# Side-chain replacements in a nanobody directed at a Clostridiaceae PRD domain

The site on this target, a PRD domain-containing protein from Clostridiaceae, posed a problem of mixed chemistry. Its largely helical surface placed hydrophobic side chains beside acidic residues and histidines, so a binder had to cover nonpolar groups without stranding polar ones. All structures and binding outcomes described here were model outputs rather than measurements.

Target sequence: MEYLNLIKNNLKIDGNKLKDIEKDIEHVNSVLVKYNINFEDHFAISFWNHIISFIDRAKNNEFVDVLGEDMVSELSEDAIKIAIELFSDIFTRYGREQNLSEIYLVSIHIQVAKQNL

Starting nanobody: QVQLQESGGGLVQAGGSLRLSCAASGHTSSIFGVGWFRQAPGKEREFVGAILVRVGITSYADSVKDRFTISRDNAKNTVYLEMNNLKPEDTAVYYCAAGRRLRAFGPNPNDYDYWGQGTQVTVSS

Co-folded model of the target and the binder:
Amino acid sequence: MEYLNLIKNNLKIDGNKLKDIEKDIEHVNSVLVKYNINFEDHFAISFWNHIISFIDRAKNNEFVDVLGEDMVSELSEDAIKIAIELFSDIFTRYGREQNLSEIYLVSIHIQVAKQNL
Amino acid sequence: QVQLQESGGGLVQAGGSLRLSCAASGHTSSIFGVGWFRQAPGKEREFVGAILVRVGITSYADSVKDRFTISRDNAKNTVYLEMNNLKPEDTAVYYCAAGRRLRAFGPNPNDYDYWGQGTQVTVSS
Repeated sequence: MEYLNLIKNNLKIDGNKLKDIEKDIEHVNSVLVKYNINFEDHFAISFWNHIISFIDRAKNNEFVDVLGEDMVSELSEDAIKIAIELFSDIFTRYGREQNLSEIYLVSIHIQVAKQNL
Repeated sequence: QVQLQESGGGLVQAGGSLRLSCAASGHTSSIFGVGWFRQAPGKEREFVGAILVRVGITSYADSVKDRFTISRDNAKNTVYLEMNNLKPEDTAVYYCAAGRRLRAFGPNPNDYDYWGQGTQVTVSS
């Protein structure tokens, strides 16, 4: 399934907002393709909703709360590495320093996609 | 230490709806996943569905897919099970369970560290 059709058909995002963040969406997809990350449809919907919400937080400098050390220890280094690449250019685009809590949250999505539960 | 308390159970007519709540207290920042299980009299405990609370990813047993929805309110440390189009075979005691590991997302009860007391749901025909 093409990711743009999934976003348009399943997420509550208006067309002007989607066009505004199109480059960020394209970058995220290119990283997913690079690492061969494939989501089942319902996980894909959750992932892209998270990405869109993250971009809003980056625009507004309103990042998520710190994750506990016990949660971080459950995340694989591989998922974290991919998550860093997913978000690094987005942090730069909006003039933000790298936020580890945001990286760790999206790592959960990557880890679920790889079925590394 | 985490304590879980279910509420919202009761008697409902077939075809009706109920929403269960699972309120967590204590060391809730350590919770990765919350699962819903149910047990009818004389039957084994059955997985209903689960949510990874920090990201909102959900999974459901086939028997309840498309009828049940799990959601969360992290500000209240509460997970919900919204049950629609209820059938007499949905009659059971419903338990919420929480786990500290990412594996607390599937049907294996051993992946969940904390359990609620249960709330009765009765669906009359």

Residues were numbered sequentially along each chain, not by an antibody scheme. Each design was made from the running best, initially the starting nanobody, and compared with it.

## Design 1: S30N

Binder S30, in CDR1, only grazed target M71. Its replacement with asparagine was predicted to improve binding, and the design became the running best. N30 made light contact with target D70 as well as M71, suggesting that the longer polar side chain reached the site's acidic edge more easily.

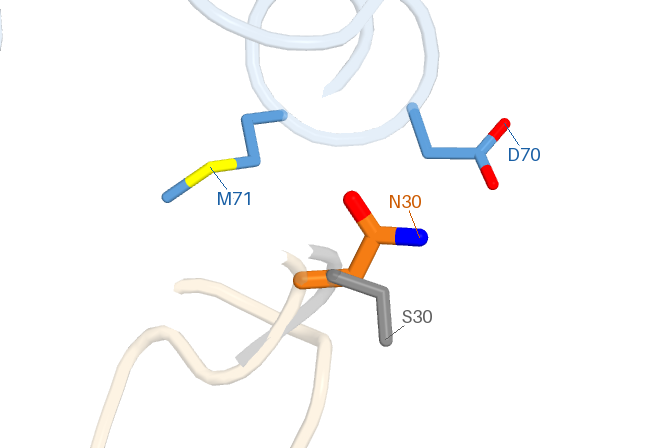
S30N near target D70 and M71, with the old side chain in gray, the new one in orange and target residues in blue. These views use one predicted model apiece and draw its polar contacts as dashes; the text counts only contacts that most of the models share.

## Design 2: R100N

In CDR3, binder R100 lay in marginal contact with target E74. R100N was computed to be strongly unfavorable and was dropped. N100 brushed target D70 instead, while binder L102 gained packing against E74. Losing a positive charge near two carboxylates may have mattered, although such faint contacts hardly explained the size of the effect.

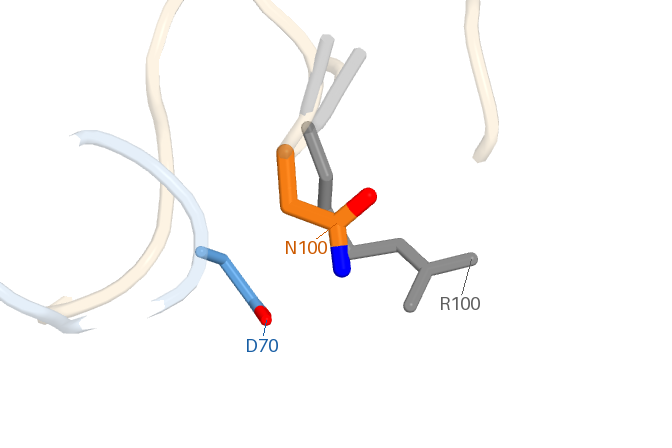
R100N beside target D70.

## Design 3: F105W

The ring of binder F105, in CDR3, rested against target F43 and L117. Tryptophan there was predicted to impair binding severely, so phenylalanine stayed. The model could not place the variant reliably, possibly because the larger indole did not fit the space between these hydrophobic residues.

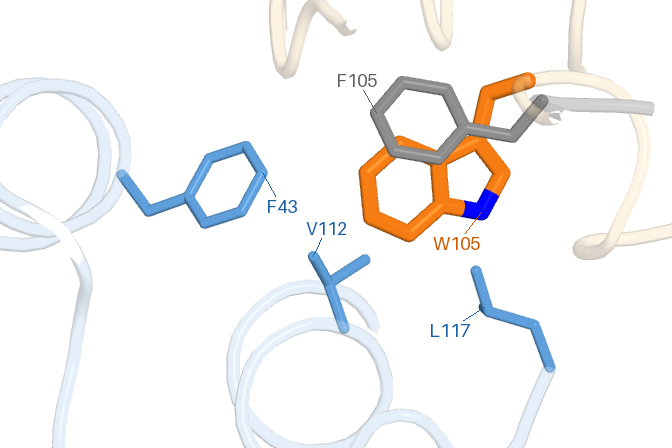
F105W laid onto the earlier design's pose, with target F43, V112 and L117.

## Design 4: I31P

Binder I31, in CDR1, made only slight contact with target M71. The predicted effect of proline was strongly negative, and I31 was retained. No dependable binding geometry emerged. Because proline restricts the backbone and lacks an amide hydrogen, it may have distorted the loop carrying neighboring binder F32.

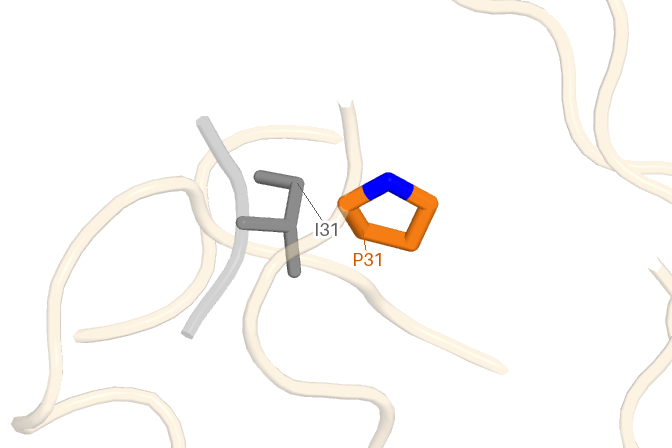
I31P, with no target residue close enough to be drawn.

## Design 5: R103L

Binder R103, in CDR3, packed against target L117. R103L was predicted to be highly deleterious and was not kept. The variant's position on the target was uncertain. Although leucine might seem a natural partner for L117, arginine's reach or charge may have been needed, or it may have supported the loop's shape.

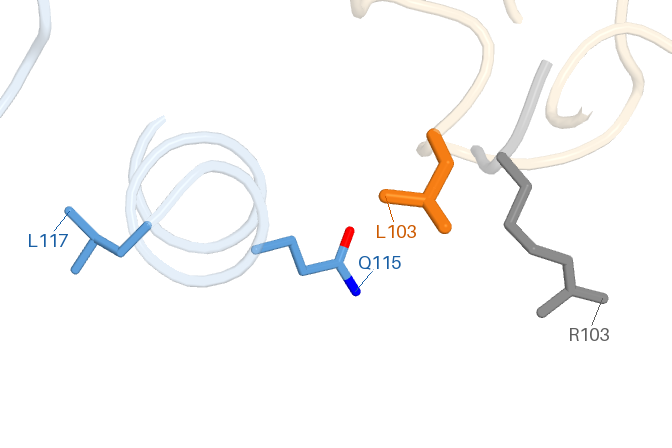
R103L near target Q115 and L117.

## Design 6: R54Y+D113K

Binder R54, in CDR2, lay against target M71, whereas binder D113, in CDR3, had no persistent target contact. Together the replacements were computed to be favorable, and both entered the running best. Y54 still packed on M71, and K113 remained clear of the target. An aromatic ring suits methionine, and the charge reversal could have complemented the acidic surface from a distance, but their contributions were not separated.

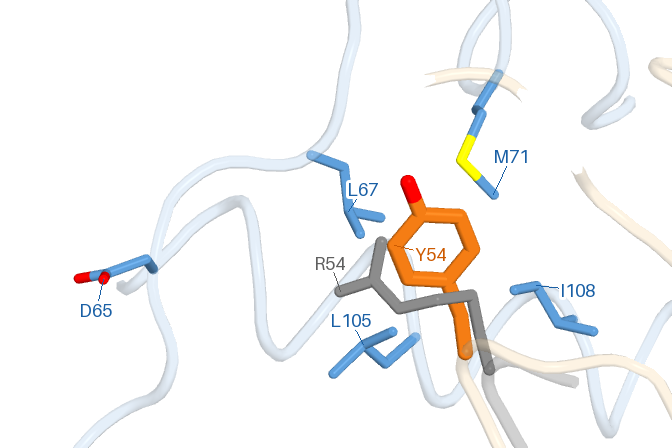
R54Y among target D65, L67, M71, L105 and I108.

## Design 7: L102G

Binder L102, in CDR3, formed a backbone hydrogen bond to target E74 and packed against target Q111 and L117. Glycine was predicted to impair binding greatly, and leucine remained. The complex could no longer be modelled with confidence. Removing the side chain probably sacrificed packing and loosened the backbone that engaged E74.

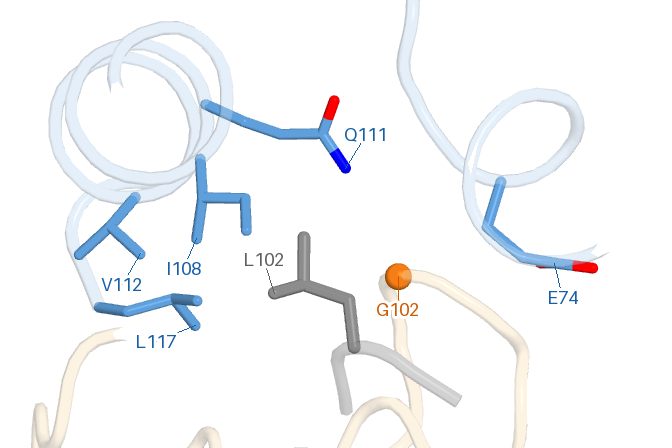
L102G with target E74, I108, Q111, V112 and L117.

## Design 8: N30S+F32L+L102I

In the running best, binder N30 packed against and hydrogen-bonded to target D70, binder F32 covered target M71 and E74, and binder L102 engaged target E74, Q111 and L117. The predicted effect of replacing all three was negative, so none was adopted. S30 had no steady contact, L32 kept only M71, and I102 kept only Q111, losing the backbone bond to E74. This thinner interface plausibly explained the result, without singling out one replacement.

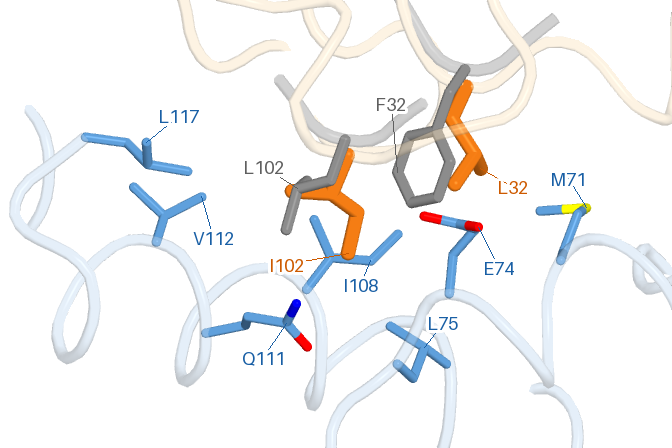
L102I and F32L with target M71, E74, L75, I108, Q111, V112 and L117.

## Design 9: Y54Q

Binder Y54 sat against target M71. Y54Q was computed to be very unfavorable, leaving tyrosine in place. Q54 packed on target L67 instead of M71. Both arginine and tyrosine had contacted the methionine, so glutamine may have offered too little reach or surface to cover it.

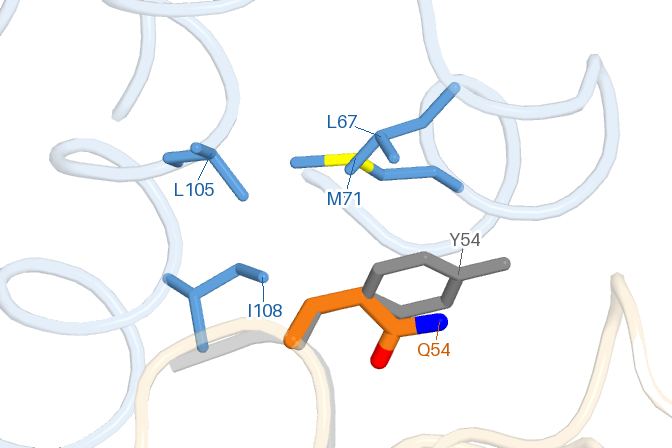
Y54Q near target L67, M71, L105 and I108.

## Design 10: T58N

Binder T58, in CDR2, hydrogen-bonded to target H42 through both its backbone and its side chain. Asparagine was predicted to be deleterious and was not carried forward. N58 merely skimmed target H42 and F43, although binder Y54 gained packing on target L105. Threonine's short, branched side chain probably held the geometry that both bonds required.

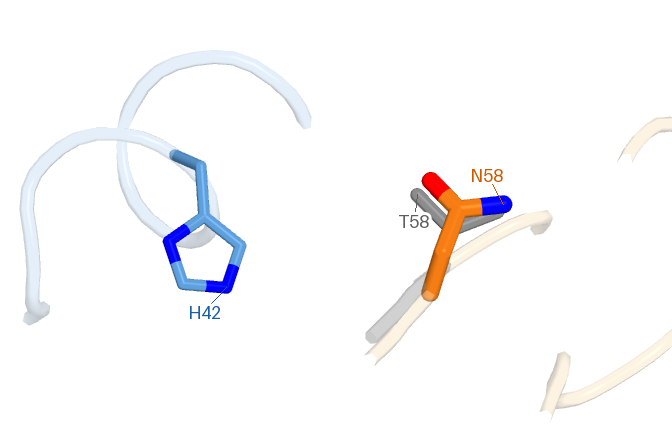
T58N beside target H42.

## Design 11: R100N

R100N was tried again, now alongside Y54 and K113, with binder R100 lightly touching target D70 and E74. This time it was predicted to be beneficial and joined the running best. N100 made no lasting target contact, while binder F32 gained packing on D70. The contacts did not clearly explain the reversal from design 2. The added K113 may have made the arginine's charge dispensable, but that idea was not tested directly.

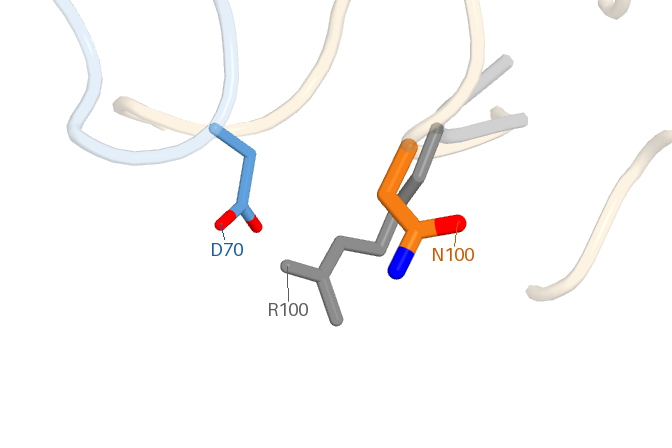
R100N in the Y54 and K113 background, near target D70.

## Design 12: I57Q

Binder I57, in CDR2, packed against target F43 and H109. For glutamine, the predicted effect was strongly negative, and isoleucine was kept. Q57 preserved both contacts and even added a hydrogen bond to H109. That bond apparently could not repay the cost of moving a polar amide out of water into a largely nonpolar patch.

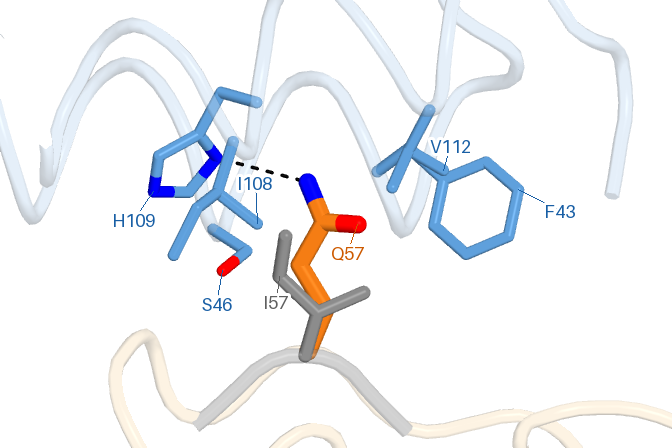
I57Q among target F43, S46, I108, H109 and V112.

## Design 13: N30S

By this stage, binder N30 only skirted target E69 and D70. Restoring serine was predicted to be essentially neutral, and the running best was unchanged. S30 had no consistent contact, and binder F105 picked up packing on target L117. The earlier advantage of asparagine therefore seemed to depend on the surrounding sequence.

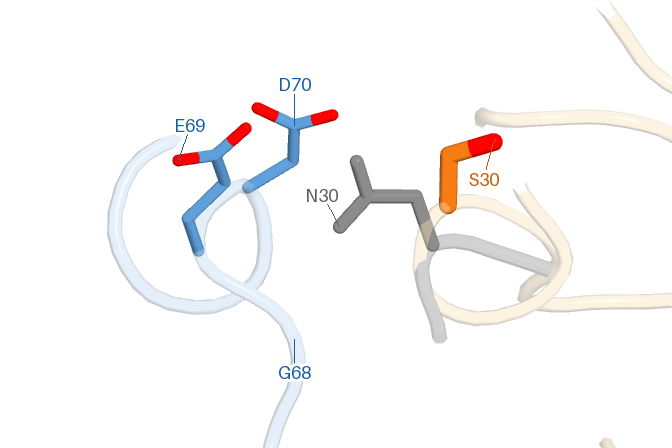
N30S near target G68, E69 and D70.

## Design 14: N30S+F32L+V53P

Binder N30 was barely in contact with target E69 and D70, binder F32 packed on target D70, M71 and E74, and binder V53, in CDR2, had no stable contact. The combination was predicted to improve binding and became the running best. S30 grazed D70, L32 kept all three of phenylalanine's partners, P53 stayed off the target, and binder F105 gained packing on target L117. Since N30S alone had been neutral, the gain probably involved a better fit by leucine, stiffening of CDR2 by proline, or both.

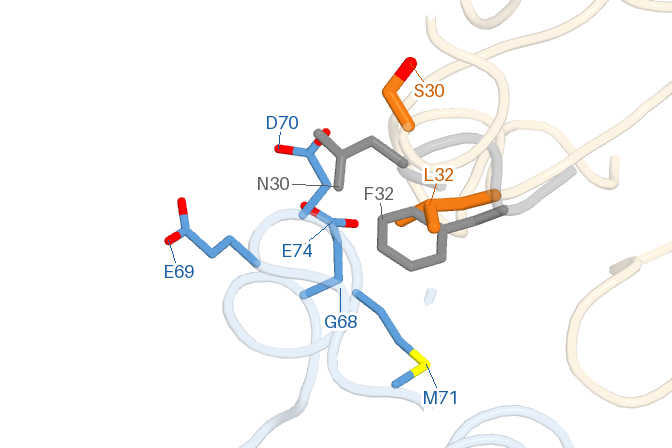
F32L and N30S with target G68, E69, D70, M71 and E74.

## Design 15: L32F+L102I

Binder L32 packed against target D70, M71 and E74, while binder L102 packed against target E74 and L117 and held its backbone bond to E74. The pair of replacements was computed to be strongly unfavorable and was discarded. F32 traded D70 for target I108, and binder Y54 lost contact with target L105. I102 kept the hydrogen bond but packed only on target Q111. As in design 8, isoleucine failed to contact L117, suggesting that its branching near the backbone fitted poorly, although L102I was never tested alone.

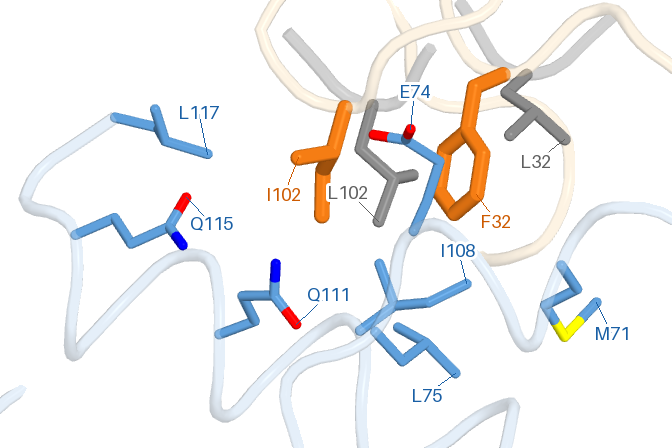
L102I and L32F with target M71, E74, L75, I108, Q111, Q115 and L117.

## Final design and site preferences

Design 14 was the best overall, differing from the start by F32L+V53P+R54Y+R100N+D113K. It had a confidently modelled interface and was predicted to bind much better than the starting nanobody.

Final nanobody: QVQLQESGGGLVQAGGSLRLSCAASGHTSSILGVGWFRQAPGKEREFVGAILPYVGITSYADSVKDRFTISRDNAKNTVYLEMNNLKPEDTAVYYCAAGNRLRAFGPNPNDYKYWGQGTQVTVSS

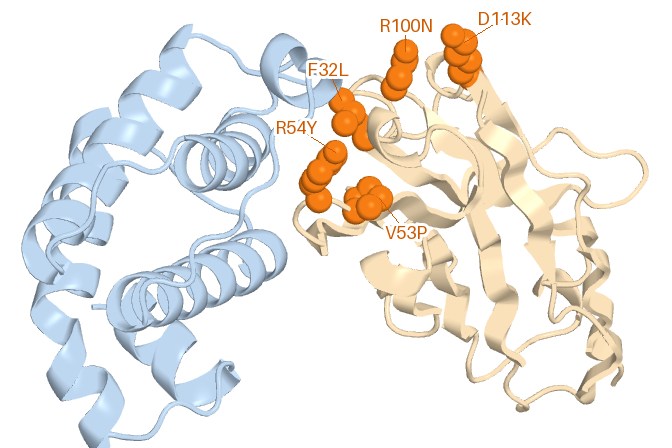
The final complex, with the target in pale blue, the binder in pale orange and side chains that differ from the start as orange spheres.

The predictions favored hydrophobic coverage anchored by a few polar bonds. Binder L32 and aromatic Y54 covered target M71, while nonpolar binder V55 and I57 together covered target F43, L105, I108, H109 and V112. Binder L102 and F105 shared target L117. Binder T58 bonded to target H42, and target E74 received a backbone bond from binder L102 and a salt bridge from binder R101. V55 and R101 were never varied, so their roles rested on contacts alone.

In the binder, the predictions argued against glutamine at 54 or 57, asparagine at 58, proline at 31, leucine at 103, tryptophan at 105, and glycine or, less certainly, isoleucine at 102. At the peripheral positions 30 and 100, the preferred side chain depended on the rest of the sequence, so replacements there merited retesting as the design changed.